Client: A tryptophan on a surface strand is the landmark of this site. The target is a cupin type-1 domain-containing protein from Aurantimonadaceae, and the binder is an 86-residue minibinder.
Target sequence: MTVETHFFPTAEDIPNSNLPLIVITGEIEADQLTANDVQQRFRRHGWQGTWVYTVFDYWHFHLDGHEVLTCVSGEAVVGFGGEEANGGITLPMLPGDTVIVPAGVGHKRLSGSSEFKVVGGYPPGQSGTITRAGTVDVEASKREIAKLALPERDPISGAAPGALNAWH
Starting binder: QEEEKEELFEAAEAVWKIAQAVRNRADENGEENEEVDDLANKARQLLEEIQSEDIDEEKLAELFAILIILLALLAKLIYEFYQQQQ

The predicted pose of the binder on its target:
Amino acid sequence: MTVETHFFPTAEDIPNSNLPLIVITGEIEADQLTANDVQQRFRRHGWQGTWVYTVFDYWHFHLDGHEVLTCVSGEAVVGFGGEEANGGITLPMLPGDTVIVPAGVGHKRLSGSSEFKVVGGYPPGQSGTITRAGTVDVEASKREIAKLALPERDPISGAAPGALNAWH
Amino acid sequence: QEEEKEELFEAAEAVWKIAQAVRNRADENGEENEEVDDLANKARQLLEEIQSEDIDEEKLAELFAILIILLALLAKLIYEFYQQQQ
Repeated sequence: MTVETHFFPTAEDIPNSNLPLIVITGEIEADQLTANDVQQRFRRHGWQGTWVYTVFDYWHFHLDGHEVLTCVSGEAVVGFGGEEANGGITLPMLPGDTVIVPAGVGHKRLSGSSEFKVVGGYPPGQSGTITRAGTVDVEASKREIAKLALPERDPISGAAPGALNAWH
Repeated sequence: QEEEKEELFEAAEAVWKIAQAVRNRADENGEENEEVDDLANKARQLLEEIQSEDIDEEKLAELFAILIILLALLAKLIYEFYQQQQ
């Protein structure tokens, strides 16, 4: 099991966050990696509003919730934090890879197989309203993000805080 | 035409958010709901397709028709959910 973090500065059209992106690999056993298994895992650990789809192919973020994404099939290269010229990065996502995306952090699928699917979820009382880059006031967005409560439990391990220790 | 795309996006997002709320209620009861998951998936697909660069008027009309179908499915699903709790 590996946990990494990445911080992103505010970009022109993307607020990003003072909280880091958390990347978790090697925690979920291969026989526990169906979409349903992962949805149930998130729910068991207090994360809600789960769904199964790909990551959108345009820059977007969420102002009303922190988000967990776990890859359950296929593969993709996903951008986080904006274009590399603006401080963003790209990461491969393979089955079993998880990212915990702070509210405001931009993300976009840059390439991927047609089978690429993730399970997404949100902390209690939060959700994933789609905000497209370039459609909102970035500074006002940062104030909205600051109002959100931090989740208590790691969506993968169930520990309090587990990997979420990076947000304290 | 940009105004119509924005209206379509907002409506599709509303469907998506309602599907999430229904999913949360099912989760609280420990219930699976493939229809809700399918609706949420189709709503997300619409949210992706609306942002495609090469949408002409014919495609835009097609996406509106899909939205209307999704709204009907959502209404049916909500009705069935309440009937099951009777």
What surrounds that tryptophan, and how firm is the evidence?

Consultant: It is the target's W51. Around it lie more aromatics (Y53, F56, Y58), a positive patch at R43 and R132, and the loop residues G49, T50 and G128 to I130. The binder covers them with helices 1 and 2; its W16 and R44 both pack on W51. Structures and binding effects alike are computed estimates, and only experiments could confirm them.

Client: The first candidate carries N41S and Q51F, both in binder helix 2. What do the old residues do?

Consultant: The side chain of N41 hydrogen-bonds to the backbone of the target's V52, and Q51 packs on Y58 and R132. Together, the substitutions are predicted to boost binding, so this candidate becomes the working design. S41 keeps the bond to V52, and F51 covers the same two residues. Binder K17 also gains a salt bridge with the target's D64. A likely reason is that an aromatic ring suits Y58 better than an amide does, though the pair isn't separated here.

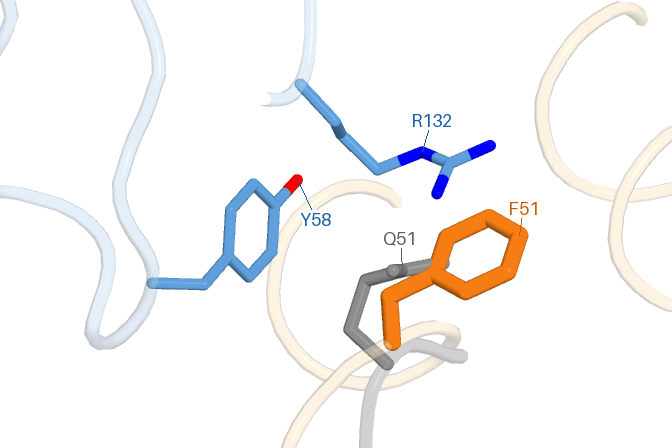
Close-up of Q51F with the target's Y58 and R132; the old side chain is gray, the new one orange and the target blue. Dashes in these pictures mark polar contacts in a single prediction; the text goes by what most predictions agree on, which may be fewer bonds.

Client: Next come F9Y and K17E in helix 1, with S41V and R44T in helix 2. What is being replaced?

Consultant: F9 packs on the target's I130. K17 pairs with D64 and hydrogen-bonds to S127 and T129. S41 holds the V52 backbone, and R44 lies across W51, Y53 and F56. This candidate is predicted to weaken binding by a large margin, and the working design stays. The model no longer places the binder with confidence, so there are no new contacts to read. K17E would set a negative charge near the negative D64, a plausible part of the problem, but four changes share the result.

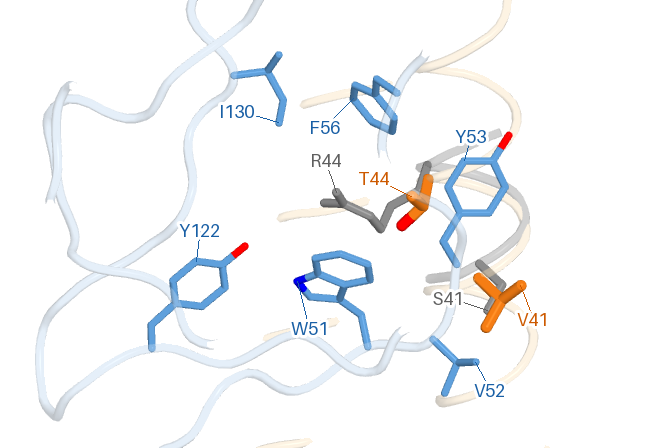
Close-up of R44T and S41V, laid onto the earlier design's pose, with the target's W51, V52, Y53, F56, Y122 and I130.

Client: What about E6L and D27E in helix 1, combined with L47R and F51Y in helix 2?

Consultant: In the working design, E6 forms a salt bridge with the target's R132, and D27 forms one with R43. L47 packs on F56, while its backbone hydrogen-bonds to Y58. F51 packs on Y58 and R132. The modelled interface deteriorates severely, to the point that no reliable placement remains, and nothing is carried forward. One suspect is L47R, which puts a charge where a greasy side chain meets F56. The blame can't be divided further.

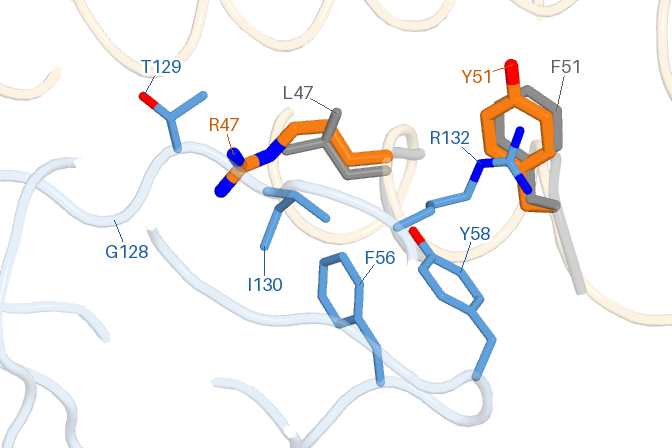
Close-up of L47R and F51Y with the target's F56, Y58, G128, T129, I130 and R132.

Client: Then a lone substitution, E48H in helix 2. What does E48 touch?

Consultant: It hydrogen-bonds to the target's Y53, packs against Y53 and F56, and forms a salt bridge with R109. It also sits close to D57, which carries the same negative charge. The substitution is computed to be favorable, and H48 joins the working design. It keeps Y53 and F56, gives up R109, and hydrogen-bonds to D57. The probable gain is relief from the repulsion at D57, apparently worth more than the lost salt bridge.

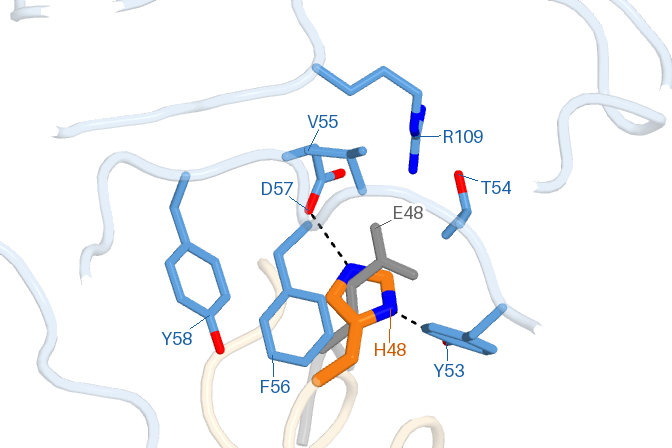
Close-up of E48H with the target's Y53, T54, V55, F56, D57, Y58 and R109.

Client: Now K17S, N24L and D27W in helix 1, plus S52W in the loop after helix 2?

Consultant: K17 now rests on the target's S127. N24 hydrogen-bonds to Q48 and to the backbone of G49, D27 pairs with R43, and S52 only grazes Y58. This set is expected to hurt badly, and the working design is unchanged. Again the model finds no dependable placement, so the new side chains have no contacts to report. Leucine's side chain can't make N24's hydrogen bonds, which may contribute, but no single change can be held responsible.

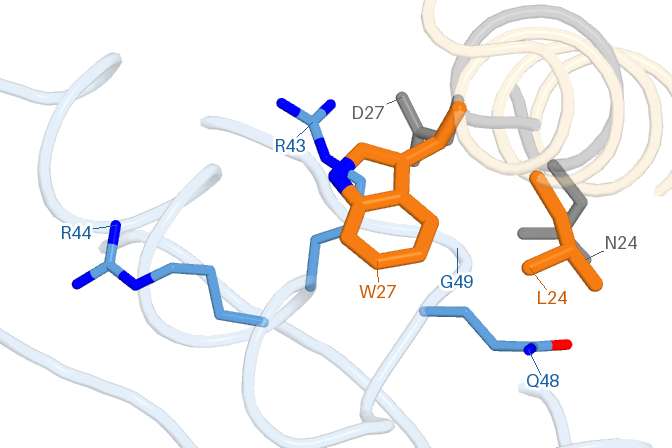
Close-up of N24L and D27W, laid onto the earlier design's pose, with the target's R43, R44, Q48 and G49.

Client: And R23Q in helix 1, with Q84K in helix 3?

Consultant: R23 packs on the target's G49 but lies near R43, another positive charge. Q84 has no steady contact with the target. Predicted binding stays about level, so neither substitution is kept. Q23 still packs on G49 and now hydrogen-bonds to the backbone of T50, while binder D37 pairs with R43. Binder Q20, however, loses its packing on Y122 and S127. Gains and losses may roughly cancel.

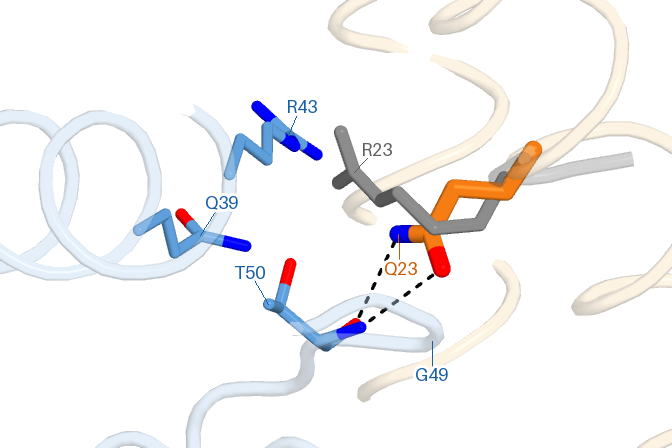
Close-up of R23Q with the target's Q39, R43, G49 and T50.

Client: Consider E13R, R23W and D27E in helix 1, together with R44L in helix 2.

Consultant: E13 packs on the target's T129 and I130 and hydrogen-bonds to the I130 backbone. R23 and D27 both sit by R43, one repelled and one paired. R44 packs on W51, Y53 and F56, forms a salt bridge with E67, and hydrogen-bonds to Y122 and the G128 backbone. The candidate is computed to be strongly unfavorable and is dropped. R13, W23 and E27 keep much of the old contact. L44 still covers the three aromatics but loses every polar partner, and S41 lets go of V52. The missing charge opposite E67 is a reasonable suspect, though not an isolated one.

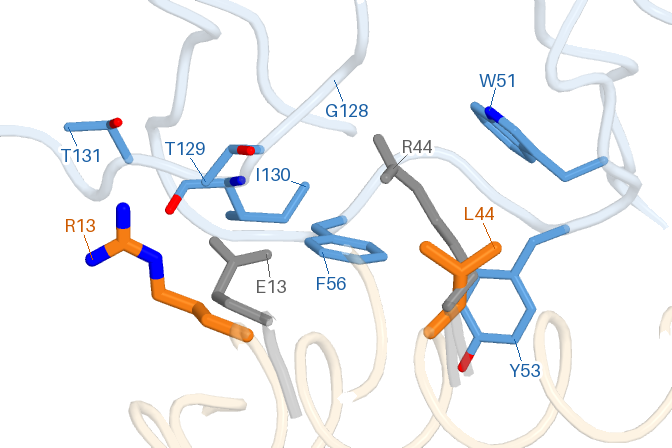
Close-up of R44L and E13R with the target's W51, Y53, F56, G128, T129, I130 and T131.

Client: A milder pair in helix 1, E13Q and R23Q?

Consultant: The old residues are as just described: E13 on T129 and I130, R23 beside G49 and R43. No clear change is predicted, and the working design stands. Q13 reproduces all of E13's contacts, and Q23 again finds the T50 backbone. Binder W16 shifts from W51 to S127. With no positive partner at position 13, an uncharged amide probably serves as well as the acid.

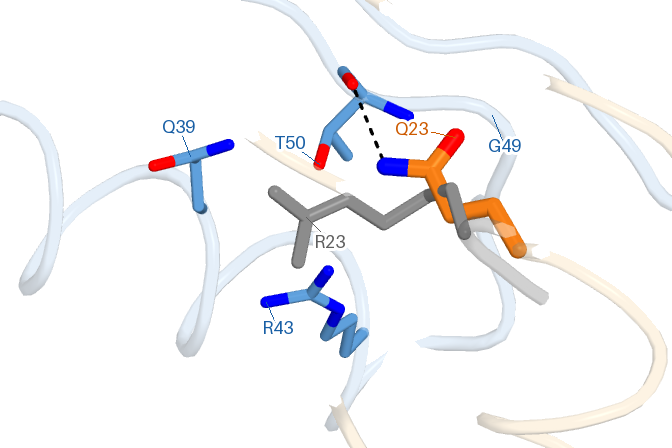
Close-up of R23Q with the target's Q39, R43, G49 and T50.

Client: Here is a broader set: W16F, R23Q and D27V in helix 1, and Q45A in helix 2.

Consultant: W16 packs on the target's W51, Y122 and G128. R23 sits near R43, D27 pairs with R43, and Q45 packs on Y53. As a set, the substitutions are predicted to strengthen binding, and all four enter the working design. F16 keeps W51 alone, V27 still packs on R43, and A45 still meets Y53. Q23 hydrogen-bonds to T50 and to the backbones of G49 and T50, while D37 takes up a salt bridge with R43. Removing R23's like charge may help, but R23Q showed no clear benefit in two earlier pairs, so the gain belongs to the set.

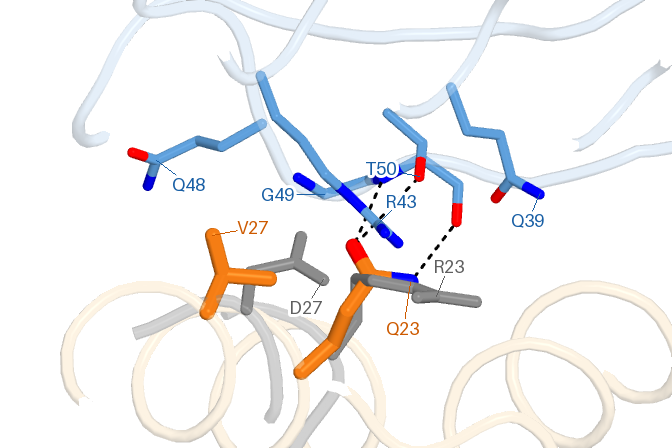
Close-up of R23Q and D27V with the target's Q39, R43, Q48, G49 and T50.

Client: What happens with K17L alone, in helix 1?

Consultant: K17 has a salt bridge with the target's D64 and a hydrogen bond to T129. Even so, swapping it is predicted to make little difference, and K17 stays. L17 packs on T129 but has no polar contact. The lysine's pairing seems to contribute little overall, and the contacts don't show what compensates for its loss.

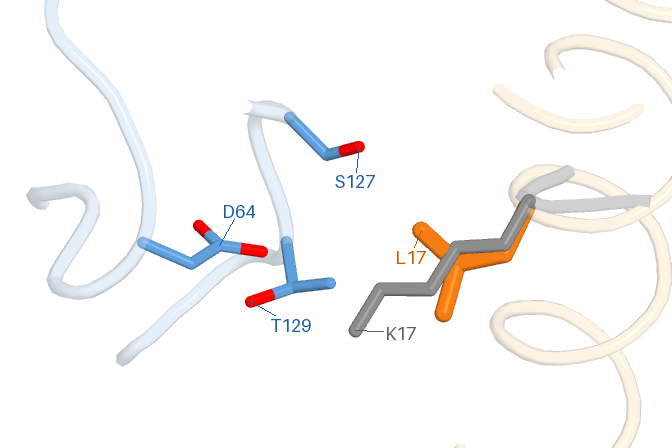
Close-up of K17L with the target's D64, S127 and T129.

Client: And Q23S in helix 1, with F51R in helix 2?

Consultant: Q23 packs on the target's G49 and hydrogen-bonds around G49 and T50; F51 packs on Y58 and R132. The pair is predicted to diminish binding, so it is set aside. S23 hardly reaches R43 and loses the G49 and T50 contacts. R51 still packs on Y58, and its backbone hydrogen-bonds to R132. Serine is probably too short for this spot, although F51R may share the cost.

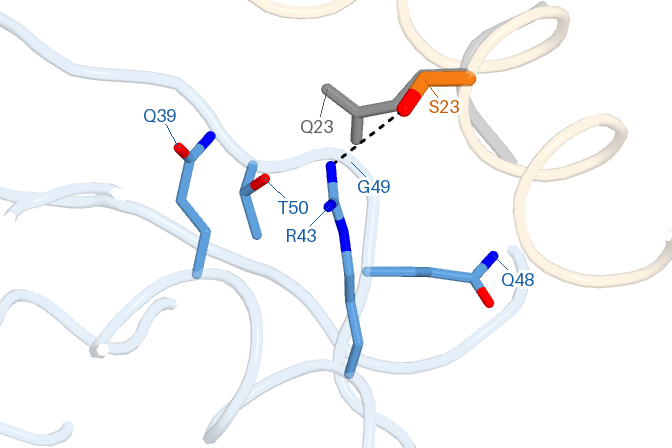
Close-up of Q23S with the target's Q39, R43, Q48, G49 and T50.

Client: Then F9A, E13Y and Q23E in helix 1, plus H48Y in helix 2?

Consultant: F9 packs on the target's I130, and E13 on T129 with a hydrogen bond to the I130 backbone. Q23 holds G49 and T50, and H48 engages Y53, F56 and D57. Binding is predicted to weaken greatly, and the working design remains. A9 has no steady contact. Y13 reaches D64, E23 pairs with R43, and Y48 spreads over Y53, F56, D57 and Y58. Meanwhile E6 and K17 lose their salt bridges. The loss of F9's bulk against I130 may matter, but the set can't be untangled.

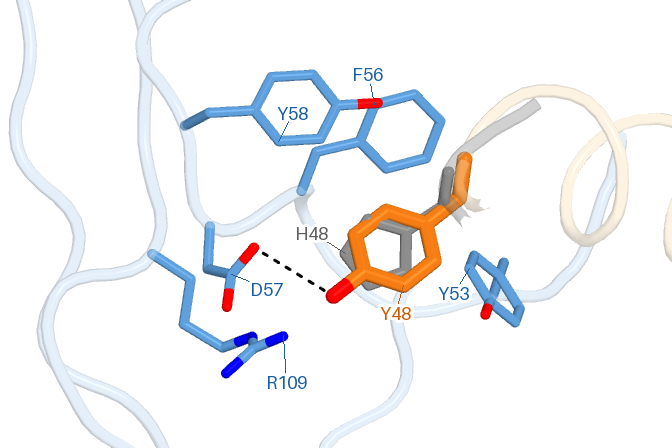
Close-up of H48Y with the target's Y53, F56, D57, Y58 and R109.

Client: How about Q20H in helix 1 and D37W in helix 2?

Consultant: Q20 packs on the target's G49, hydrogen-bonds to its backbone, and also hydrogen-bonds to S127. D37 forms a salt bridge with R43. The modelled interface deteriorates, and neither substitution is adopted. H20 keeps G49 but loses S127; W37 packs on R43 without a charge to offer it. Binder N24 also loses Q48 and G49. Giving up the negative charge facing R43 is a likely cost, though Q20H could contribute.

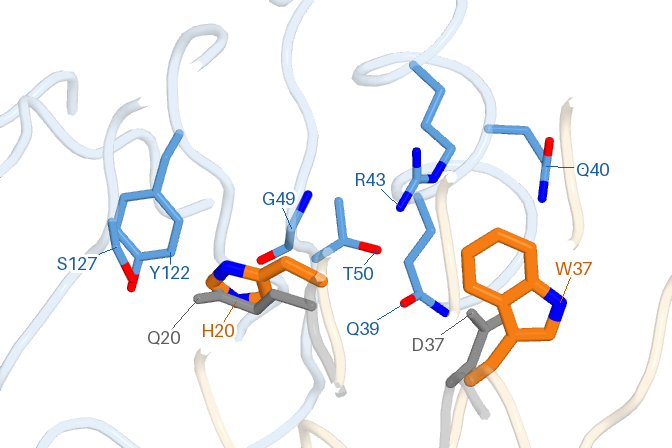
Close-up of Q20H and D37W with the target's Q39, Q40, R43, G49, T50, Y122 and S127.

Client: Does E6D, near the start of helix 1, matter?

Consultant: E6 forms a salt bridge with the target's R132. Shortening it is computed to be neutral, and E6 is retained. D6 has the same charge but scarcely meets R132, presumably because it is shorter. That salt bridge therefore appears to carry little weight.

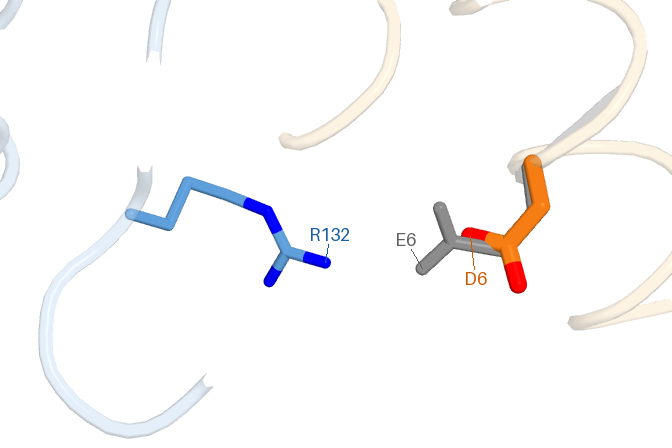
Close-up of E6D with the target's R132.

Client: And V27Q, also in helix 1?

Consultant: V27 packs on the target's R43. Predicted binding holds roughly steady, so V27 stays. Q27 keeps that packing and hydrogen-bonds to the backbones of R43 and W47. Elsewhere, Q23 loses its bond to the G49 backbone, and E32 its salt bridge with R43. The new bonds may simply offset those losses.

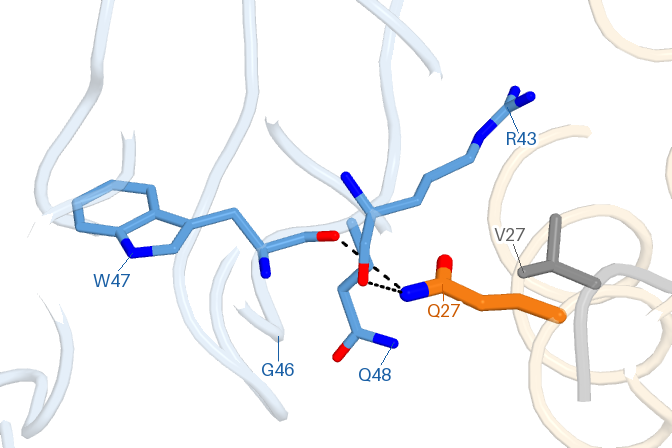
Close-up of V27Q with the target's R43, G46, W47 and Q48.

Client: What if position 51 in helix 2 becomes leucine, F51L?

Consultant: F51 packs on the target's Y58 and R132. The computed effect is negligible, and F51 is kept. L51 packs on both and adds I130, while its backbone hydrogen-bonds to R132. In exchange, L47 loses F56, and E6 loses R132. Both side chains are nonpolar and sizable, which probably explains why either one serves.

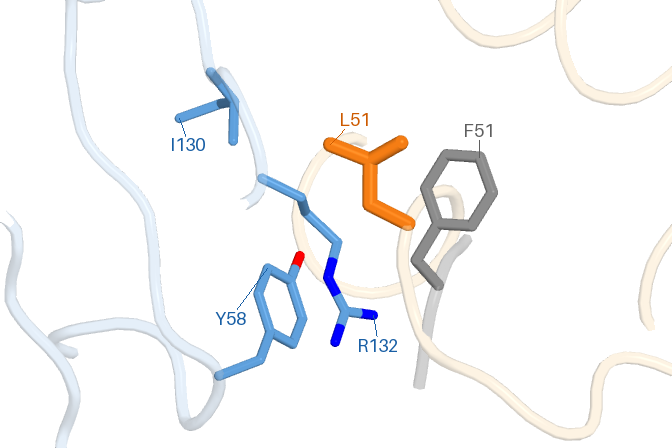
Close-up of F51L with the target's Y58, I130 and R132.

Client: And S41E, alone in helix 2?

Consultant: S41 packs on the target's V52 and hydrogen-bonds to its backbone. This single substitution is predicted to diminish binding sharply, and it is rejected. E41 merely brushes V52 and K117, and the hydrogen bond is gone. Nearby, Q23 loses G49. The larger, charged side chain probably doesn't fit where a small polar one does.

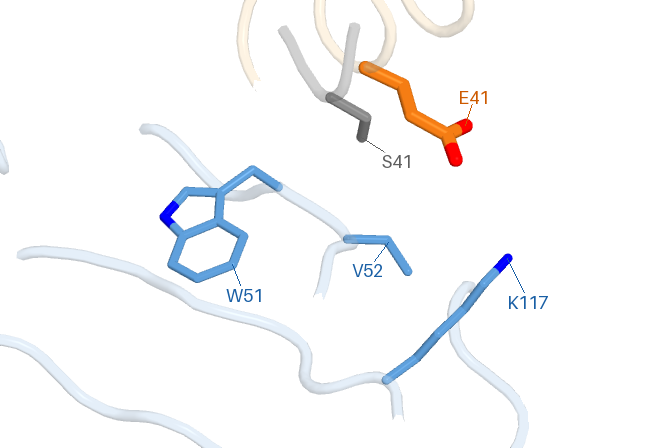
Close-up of S41E with the target's W51, V52 and K117.

Client: Next, Q23E in helix 1 with L47R in helix 2?

Consultant: Q23 holds the target's G49 and T50, and L47 packs on F56. The combination is expected to hurt, and the working design stands. E23 gains a salt bridge with R43 and keeps T50. R47 leaves F56 for I130 and the G128 backbone, while R44 loses E67, Y122 and G128. Perhaps R47 disturbs R44, its positively charged neighbor, but the pair isn't separated.

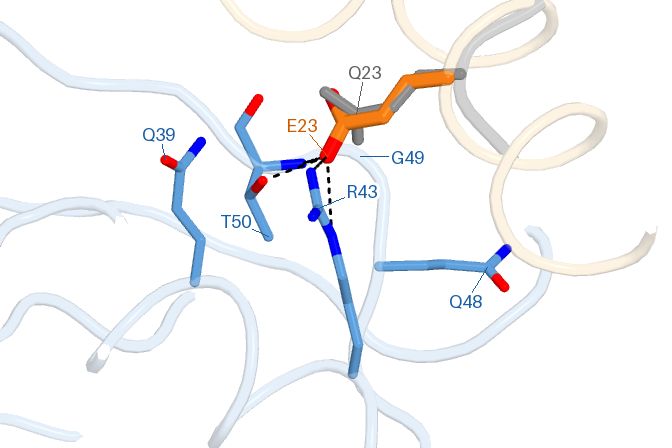
Close-up of Q23E with the target's Q39, R43, Q48, G49 and T50.

Client: Which design is best overall, and what does it carry?

Consultant: The best is the candidate that brought in W16F, R23Q, D27V and Q45A, on top of N41S, Q51F and E48H. Its predicted gain over the starting design is large.
Final binder: QEEEKEELFEAAEAVFKIAQAVQNRAVENGEENEEVDDLASKARALLHEIFSEDIDEEKLAELFAILIILLALLAKLIYEFYQQQQ

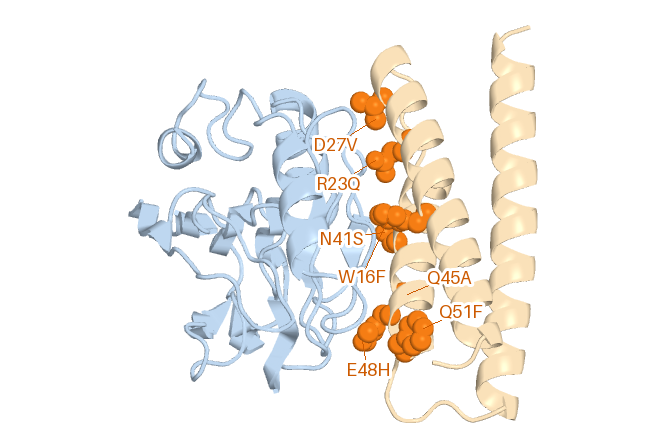
The whole final complex, with the target pale blue, the binder pale orange and the side chains that differ from the start as orange spheres.

Client: So what does this target want from a binder?

Consultant: The predictions favor a small polar residue at binder position 41, where N or S can hold the V52 backbone; glutamate there is the clearest single change to avoid. At 48, histidine is favored over glutamate beside D57. Position 51 accepts F or L against Y58, while arginine there appears only in a weaker pair.

Other lessons are less certain because substitutions came together. R44 seems worth keeping, since it covers W51, Y53 and F56 while pairing with E67, and both sets that replaced it fared far worse. L47 suits F56, and both sets with arginine there lost ground. F9 should probably stay bulky and nonpolar against I130. Q23 suits G49 and T50, while serine and glutamate appear only in weaker sets. Near R43, a negative charge at 37 looks useful, whereas position 27 tolerates V or Q.

Some positions are forgiving: E6 can shorten to D, K17 can become L, and E13Q does no evident harm alongside R23Q. In short, the predictions favor nonpolar cover for the aromatics, small or amide side chains at the exposed backbone, and charges only where they face an opposite one.